# Antibody replacements against the bacterial toxin HigB-1

Target, HigB-1: MRFVIVSKKSLALYTELKGAERYPPGIVDAFFDAIAMIDAIQDDKELLAFRGYHFEKLKGKLKAFHSLRLNKQYRLLVKLLEDGEGKYFEIADIDDYH

Starting antibody Fv, numbered sequentially along each chain: VH: EVQLVESGGGLVQPGGSLRLSCAASGFTFSSSRMHWVRQAPGKGLEWVASIDTKNGKTYYADSVKGRFTISADTSKNTAYLQMNSLRAEDTAVYYCARHEHPSGLAYWGQGTLVTVSS VL: DIQMTQSPSSLSASVGDRVTITCRASQSVYTLVAWYQQKPGKAPKLLIYSASYLQSGVPSRFSGSRSGTDFTLTISSLQPEDFATYYCQQGYSHPWTFGQGTKVEIK

The two are predicted to dock like this:
């Protein structure tokens, strides 16, 4: 699916690996894996087949977001949006959710 | 139940043409990713072509590019492989397969044999 | 094109053995690797998708793992029905490519 990276931190991480040292080992790899998966799917419902991501819409202050879990502590925040060309993901930040 | 049934295989001379069909049932064909994979006798699997039936995007292996054309008719729930300028090395069982997961072909037909021989 | 180098090309094993088959991608494919089982005269059957996810209806003795560009299929306790040829496949980049296969034979 189409995606756009809107967080300055996540964009710098994605394009330049900038800020990678701020995360425990394996989280940056999981971030890239998740974005490659988002790119590879044709519909957001396909993410439900990947139980490790626990793809879900969030509640409360983050109700505008969905999340993909990167491990037991970190998740990738995304928005599922639609324009004239169909659905797409807006990639936000890596969030500490524990 | 998802079912894929290939047909149209047979014996053809080098330089000839053949059209394979893949009749599909048990899923929404109009928003599917369909693939052709071939296997030469006693050899491994080779990906040949794919089509996204929703947007019409196609992809081909270099070995068949310019000679083979994948297409789909959503009104008949059927994918096609038009094979032109056939060569002996195109001799294989041709499988039609459905992409359900990213990177995974979950459903396969029984295959249809294409033999290219003088 | 991304090459998938599978090893070993064949192996002999007994019922109950732990079997490990490896596949190396020539460049990053992230987690977008699938594993298939094929028996003579039959179509391939999907076992594992996206490196480590078990396809529905596949026995739990099959598992997949990844370390960088190295992917592993493991059969924890080989059964008589598991004698077959196994293939890895990357689905990250077109053209999609398969490993050359691993034939698992009775010892």
């Amino acid at each position: 699916m189409r995606f756009v990276i809107v967080s300055k931190k996540s964009l710098a991480l994605y394009t330049e690996l900038k800020g990678a040292e701020r995360y425990p080992p394996g989280i940056v790899d999981a971030f890239f894996d998740a974005i490659a998966m988002i790119d590879a799917i044709q519909d957001d419902k396909e993410l439900l087949a990947f139980r490790g991501y626990h793809f879900e819409k969030l509640k409360g202050k983050l109700k505008a977001f969905h999340s993909l879990r990167l491990n037991k502590q970190y998740r990738l925040l995304v928005k599922l949006l639609e324009d004239g060309e169909g659905k797409y993901f807006e990639i936000a930040d890596i969030d500490d959710y524990h | 139940e998802v079912q894929l049934v290939e047909s149209g295989g047979g014996l053809v001379q080098p330089g000839g043409s053949l059209r394979l069909s893949c009749a599909a049932s048990g899923f929404t064909f109009s928003s599917s990713r369909m693939h052709w994979v071939r296997q030469a006798p006693g050899k491994g699997l080779e990906w040949v072509a794919s089509i996204d039936t929703k947007n019409g995007k196609t992809y081909y292996a270099d070995s068949v590019k310019g000679r083979f054309t994948i297409s789909a008719d959503t009104s008949k729930n059927t994918a096609y492989l038009q094979m032109n300028s056939l060569r002996a090395e195109d001799t294989a069982v041709y499988y039609c397969a459905r992409h359900e997961h990213p990177s995974g072909l979950a459903y396969w037909g029984q295959g249809t044999l294409v033999t290219v021989s003088s | 094109d991304i090459q998938m180098t599978q090893s070993p090309s064949s192996l002999s094993a007994s019922v109950g053995d732990r079997v490990t088959i490896t596949c190396r991608a020539s460049q990053s494919v992230y987690t977008l690797v699938a594993w298939y089982q094929q028996k003579p005269g039959k179509a391939p059957k999907l076992l594992i998708y996206s490196a480590s996810y078990l396809q529905s209806g596949v026995p739990s003795r099959f598992s997949g793992s990844r370390s960088g560009t190295d992917f592993t299929l493991t059969i924890s306790s080989l059964q008589p029905e598991d004698f077959a040829t196994y293939y890895c496949q990357q689905g990250y980049s077109h053209p999609w490519t398969f490993g050359q296969g691993t034939k698992v034979e009775i010892k």

Nothing was measured in a lab: all structures were computed, and each effect was judged from the predicted interface.

## The heavy-chain loops and their light-chain neighbors

Trial 1 combined heavy-chain R33N with light-chain Y30R and was predicted to bind far worse than the start. Arg33, in CDR-H1, had formed a salt bridge with target Glu46, hydrogen-bonded to the target's Ala40 backbone and rested against its Gln42. Tyr30, in CDR-L1, had covered target Phe32 and Ala36. Short, neutral asparagine could not supply that salt bridge, a plausible cost, but the variant had no reliable placement from which to read new contacts.

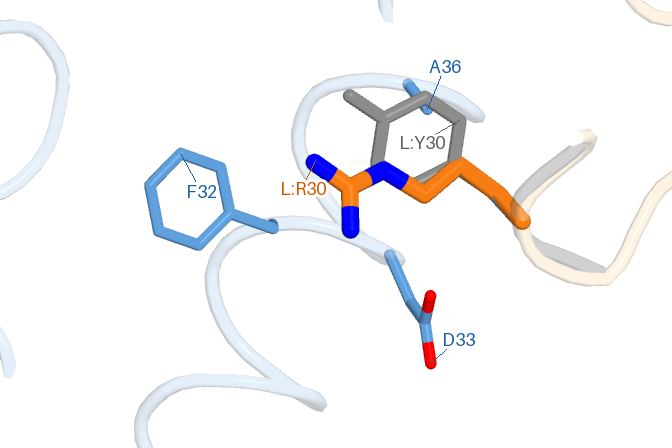
Light-chain Y30R overlaid on the earlier pose near target Phe32, Asp33 and Ala36, with the old side chain gray, the new one orange and target residues blue. The close-ups each come from a single predicted structure, whose polar contacts are dashed; the text counts only contacts that most of the models share.

Trial 2 paired heavy-chain H99R in CDR-H3 with light-chain H94Y in CDR-L3, and the calculation strongly disfavored it. Neither histidine had touched the target consistently, and the variant's binding position was uncertain, so the contacts did not explain the loss.

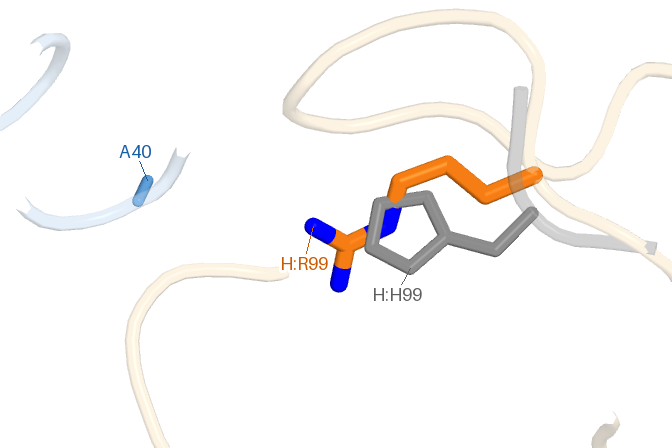
Heavy-chain H99R overlaid on the earlier pose near target Ala40.

Heavy-chain D52H and E100Q, in trial 3, were predicted to bind much worse. Asp52, in CDR-H2, had hydrogen-bonded to target Gln42, while Glu100 only grazed target Glu46. A carboxylate is a good acceptor for a glutamine amide, and a histidine ring may have spoiled that geometry, although no dependable pose emerged to show it.

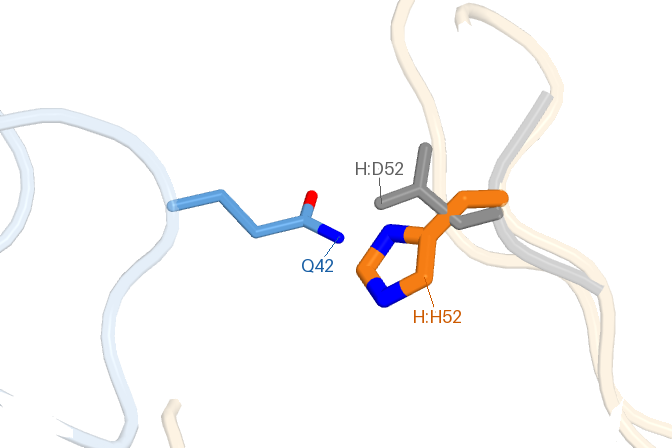
Heavy-chain D52H overlaid on the earlier pose beside target Gln42.

Trial 4 introduced heavy-chain E100Y and P102F, which were heavily disfavored by the calculation. Pro102, in CDR-H3, had nestled among target Met37, Ala40, Ile41 and Phe50. Phenylalanine is also hydrophobic, but two new aromatic rings may have crowded this patch. The complex could not be modelled with confidence.

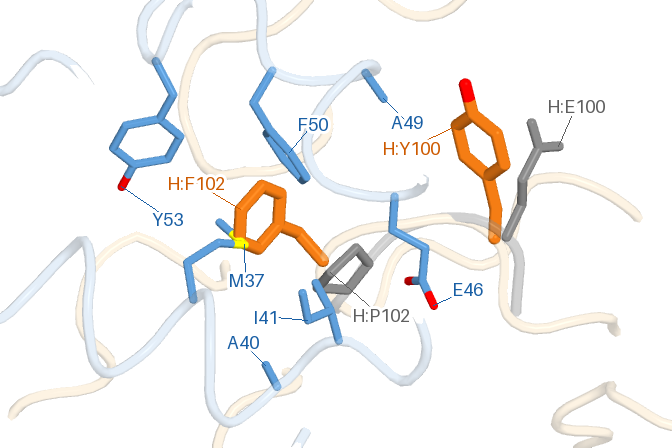
Heavy-chain P102F and E100Y overlaid on the earlier pose near target Met37, Ala40, Ile41, Glu46 and Phe50.

With heavy-chain D52N and P102S, trial 5 was predicted to bind far worse. Asparagine removed the charge from target Gln42's partner, and serine offered little to the nonpolar patch that Pro102 had filled. Both larger and smaller substitutes had now accompanied an uncertain pose, suggesting that proline's compact ring or its hold on the loop mattered, though it was never changed alone.

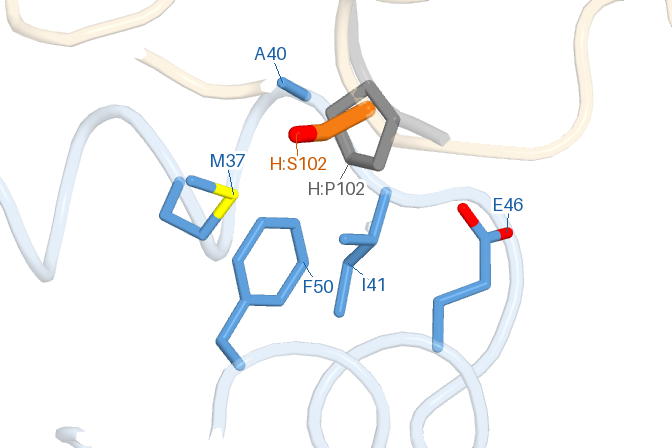
Heavy-chain P102S overlaid on the earlier pose near target Met37, Ala40, Ile41 and Phe50.

Trial 6 made heavy-chain K54T and H99R, was predicted to bind better, and became the working design. Position 54, in CDR-H2, made no lasting contact with either side chain. Unlike the histidine, Arg99 reached the target, forming a salt bridge with Glu46, lying against Gln42, and hydrogen-bonding to Gln42 and the Ala40 backbone. Its long, positive, donor-rich side chain suited these acceptors and took over much of heavy-chain Arg33's role. Since trial 2 also contained H99R, the accompanying replacement evidently mattered: light-chain H94Y may have hurt, K54T may have helped, or both.

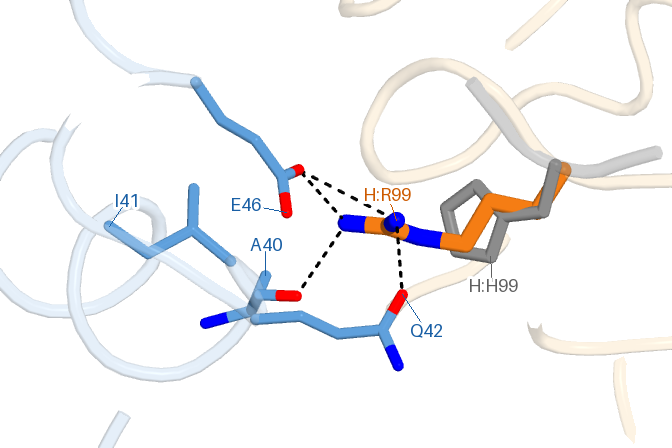
Heavy-chain H99R beside target Ala40, Ile41, Gln42 and Glu46.

## CDR-L2 and the surrounding loops

In trial 7, heavy-chain D52Y with light-chain Y53N was strongly disfavored relative to the new working design. The pair put a bulky ring in place of Asp52's hydrogen bond to target Gln42 and removed the CDR-L2 ring that lay against target Phe50. Either could account for the unsettled pose.

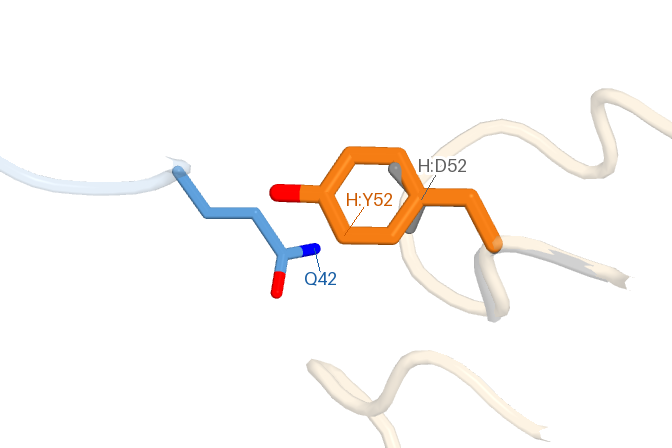
Heavy-chain D52Y overlaid on the earlier pose beside target Gln42.

Trial 8, light-chain T31S and S50Y, was predicted to bind much worse. Ser31 only brushed target Asp33, against which threonine had packed. Ser50 had touched just target Phe50, whereas Tyr50 also reached target Met37 and Tyr53 and hydrogen-bonded to that tyrosine and the target's Asp33 backbone. Meanwhile, heavy-chain Arg99 lost its bond to the target's Ala40 backbone, and light-chain Leu32 lost target Met37. The large ring may have gained its own contacts by shifting the rest of the interface.

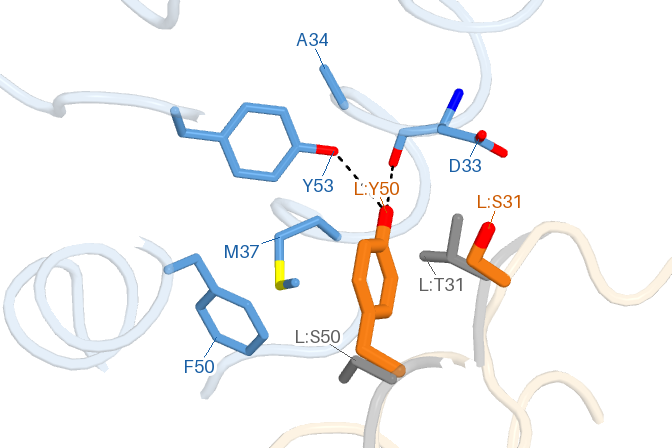
Light-chain S50Y and T31S near target Asp33, Met37, Phe50 and Tyr53.

The replacements in trial 9 were light-chain Y49F and S50R, and predicted binding was far worse. Framework Tyr49 and the neighboring Ser50 had both rested on target Phe50. Phenylalanine kept the ring but dropped the hydroxyl, while arginine brought bulk and charge to a largely nonpolar surface. Crowding at position 50 would fit trial 8, but the modelled complex was too uncertain to confirm it.

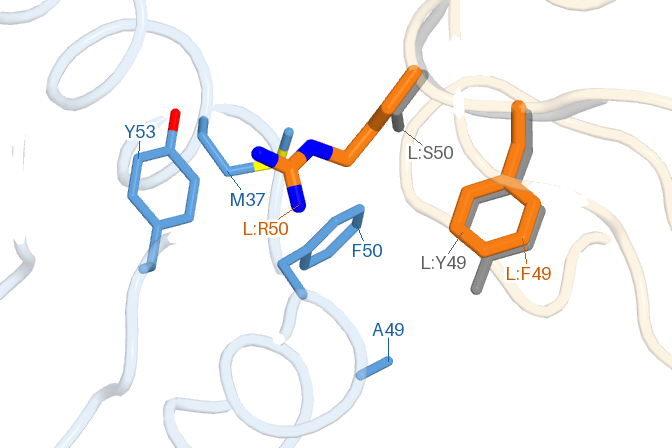
Light-chain S50R and Y49F overlaid on the earlier pose near target Met37, Ala49, Phe50 and Tyr53.

Trial 10 joined heavy-chain R33Y to light-chain Y53I and was sharply disfavored by the calculation, with no trustworthy pose. Arg33 by then only leaned on target Gln42, and Tyr53 lay against target Phe50. Branched isoleucine may have matched that aromatic surface less well than a flat ring, or Tyr33 may have disturbed the polar cluster.

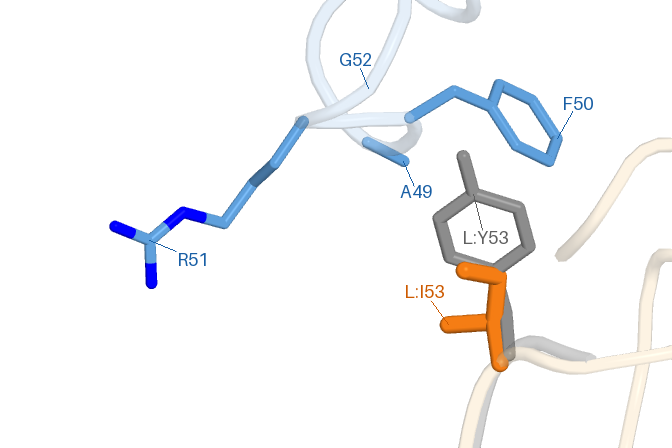
Light-chain Y53I overlaid on the earlier pose near target Ala49, Phe50, Arg51 and Gly52.

## The CDR-H2 edge

Trial 11 tested heavy-chain N55R and K57R and was predicted to bind far worse. Neither original residue had made a persistent contact, yet the variant could not be placed reliably. The contacts offered no explanation.

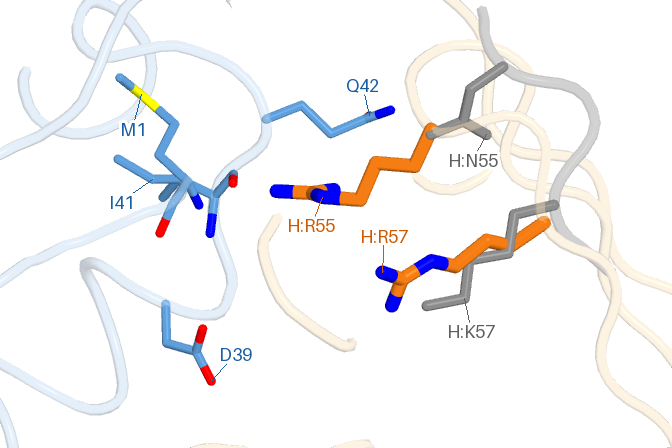
Heavy-chain N55R and K57R overlaid on the earlier pose near target Met1, Asp39, Ile41 and Gln42.

## The target helix around Asp33 and the adjoining sites

Light-chain Y30R and S50A, in trial 12, were favored by the calculation and joined the working design. Arg30 kept tyrosine's packing against target Phe32, Asp33 and Ala36 and added salt bridges to target Asp29 and Asp33, a natural match for this acidic stretch. Ala50 still touched target Phe50, now without a hydroxyl. Light-chain Arg66 also gained a salt bridge to target Asp29, and light-chain Tyr92 reached target Ala36. Y30R was thus tolerated here, which cast suspicion on heavy-chain R33N in trial 1, although the backgrounds differed.

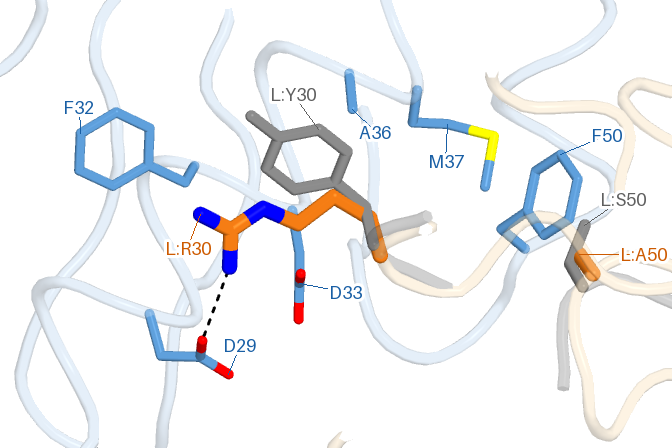
Light-chain Y30R and S50A near target Asp29, Phe32, Asp33, Ala36, Met37 and Phe50.

Trial 13 brought in heavy-chain S31T and R99Y and was predicted to bind worse. Position 31 skimmed target Gln42 before and after. Tyr99 kept the hydrogen bond to the target's Ala40 backbone and the packing against its Gln42, but the salt bridge with target Glu46 disappeared. Heavy-chain Arg33 gained bonds to the target's Ala40 and Ile41 backbone, while light-chain Leu32 and Ala50 lost target Met37 and Phe50, respectively. The missing charge was a likely contributor.

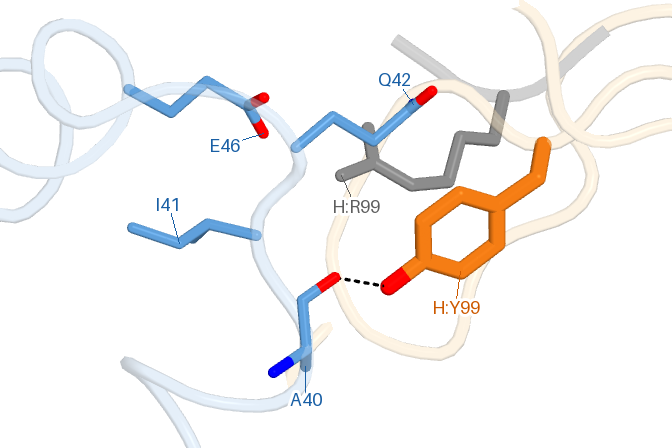
Heavy-chain R99Y beside target Ala40, Ile41, Gln42 and Glu46.

Trial 14, light-chain R30Y and A50G, was predicted to bind better and became the working design. Restoring Tyr30 kept the packing on the target helix but surrendered Arg30's salt bridges. Light-chain Arg66 also lost target Asp29, and light-chain Leu32 and Tyr92 lost target Ala36. Gly50 scarcely touched target Phe50, but its neighbors gained: light-chain Tyr49 packed against target Ala49 and hydrogen-bonded to its backbone, and light-chain Tyr53 bonded to the target's Gly52 backbone.

This design differed from that of trial 6 only by light-chain S50G, so the net gain across trials 12 and 14 belonged to glycine. Removing the side chain probably let the flanking tyrosines settle closer.

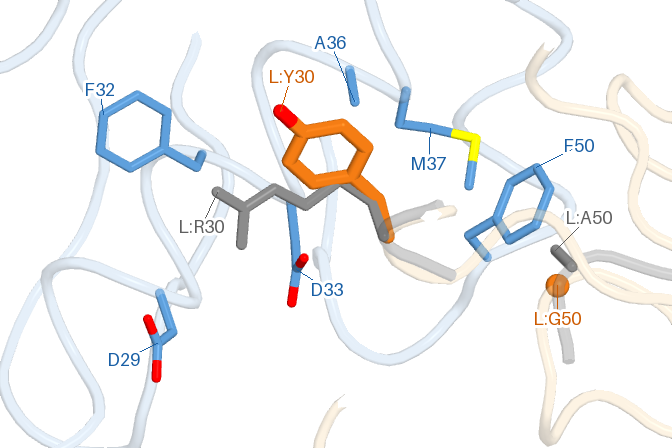
Light-chain R30Y and A50G near target Asp29, Phe32, Asp33, Ala36, Met37 and Phe50.

## CDR-L1 and its neighbors

The calculation strongly disfavored trial 15, which carried light-chain Y30D and Y53L. Aspartate swapped a packing ring for a negative charge near target Asp33. Leucine could not reproduce Tyr53's side-chain hydrogen bond to the target's Gly52 backbone or its aromatic contact with target Phe50. No convincing pose remained to separate these costs.

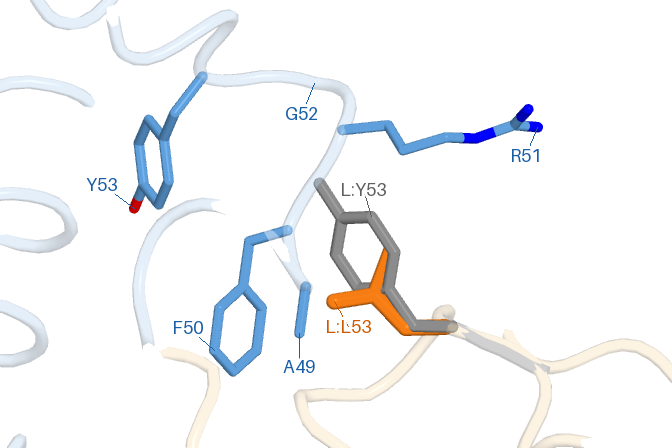
Light-chain Y53L overlaid on the earlier pose near target Ala49, Phe50, Arg51, Gly52 and Tyr53.

Trial 16 paired light-chain Y30D with G50S and was predicted to bind far worse, with an uncertain placement. Restoring Ser50 made this the trial 6 design plus Y30D, and that design had held a defined pose. Aspartate was therefore implicated, probably through repulsion from target Asp33 and lost packing against target Phe32 and Ala36.

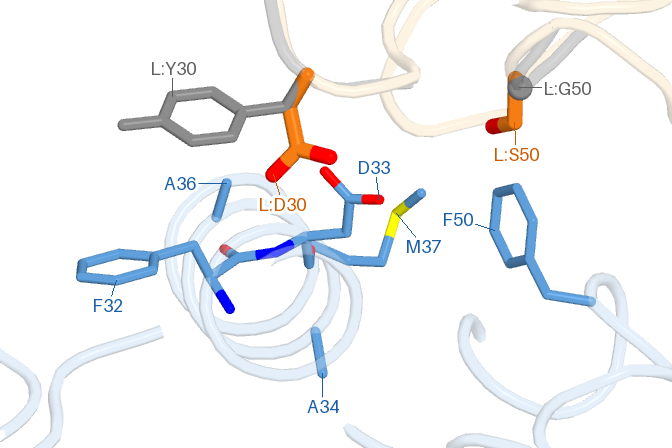
Light-chain Y30D and G50S overlaid on the earlier pose near target Phe32, Asp33, Ala36, Met37 and Phe50.

Heavy-chain R33Y and light-chain L32H made up trial 17, which was predicted to bind much worse. Arg33 had only a glancing contact with target Gln42, whereas Leu32 sat against target Met37 and Ala40, a nonpolar spot likely ill suited to histidine. R33Y had also accompanied an unreliable pose in trial 10, however, so either replacement could have been responsible.

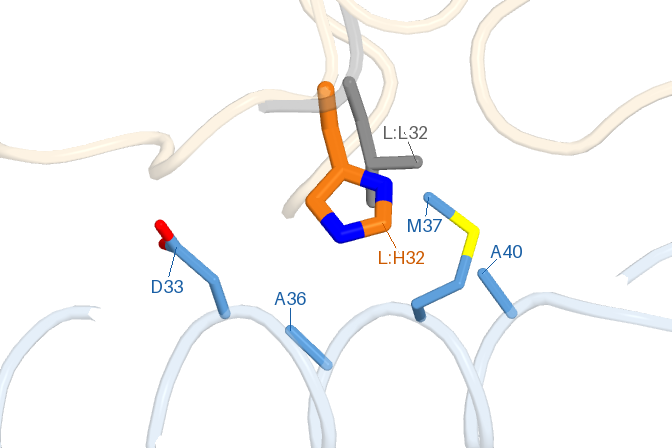
Light-chain L32H near target Asp33, Ala36, Met37 and Ala40.

Trial 18, with light-chain Y30V and Y53S, was heavily disfavored by the calculation. Both side chains were probably too short: valine to span target Phe32, Asp33 and Ala36, and serine to cover target Phe50 and reach the target's Gly52 backbone. The pose was again unresolved.

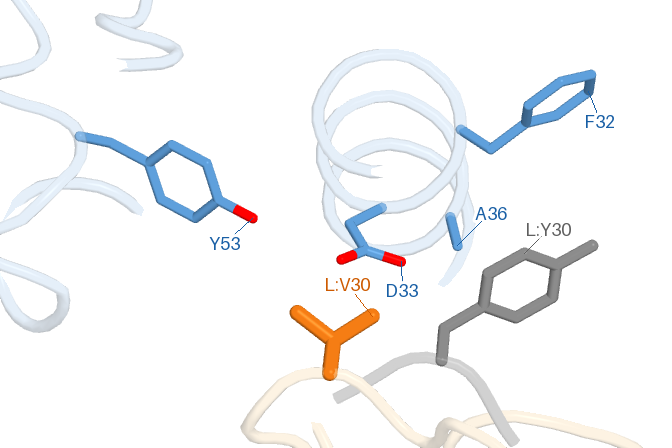
Light-chain Y30V near target Phe32, Asp33, Ala36 and Tyr53.

## The resulting design

The best design came from trial 14 and carried heavy-chain K54T and H99R with light-chain S50G. It had a confidently modelled interface and was predicted to bind far better than the start.

Final sequence: VH: EVQLVESGGGLVQPGGSLRLSCAASGFTFSSSRMHWVRQAPGKGLEWVASIDTTNGKTYYADSVKGRFTISADTSKNTAYLQMNSLRAEDTAVYYCARREHPSGLAYWGQGTLVTVSS VL: DIQMTQSPSSLSASVGDRVTITCRASQSVYTLVAWYQQKPGKAPKLLIYGASYLQSGVPSRFSGSRSGTDFTLTISSLQPEDFATYYCQQGYSHPWTFGQGTKVEIK

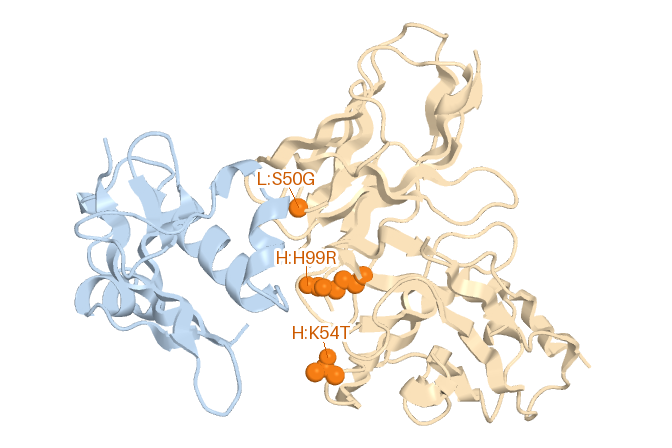
The whole final complex, with the target pale blue, the antibody pale orange and side chains that differ from the start as orange spheres.

## What HigB-1 wants from a binder

At the target's Ala40 backbone, Gln42 and Glu46, the predictions favored a long, positive hydrogen-bond donor, heavy-chain Arg99, with heavy-chain Asp52 as an acceptor for Gln42. The nonpolar patch of target Met37, Ala40, Ile41 and Phe50 was best served by compact hydrophobic side chains, heavy-chain Pro102 and light-chain Leu32.

Around target Ala49, Phe50 and Gly52, they favored light-chain Tyr49 and Tyr53, whose rings packed while their hydroxyls could reach the backbone, with room left by glycine at light-chain position 50. The helix bearing target Phe32, Asp33 and Ala36 accepted a large side chain at light-chain position 30, tyrosine or arginine, supported by light-chain Thr31 and a salt bridge from framework Arg66 to target Asp33.

The predictions argued against bulk at light-chain position 50 and an acidic or short residue at light-chain position 30. Every variant that replaced heavy-chain Arg33, Asp52 or Pro102, or light-chain Leu32, Tyr49 or Tyr53, was also strongly disfavored. Those replacements always came in pairs, so their individual costs remained uncertain, but the calculations favored leaving these residues in place.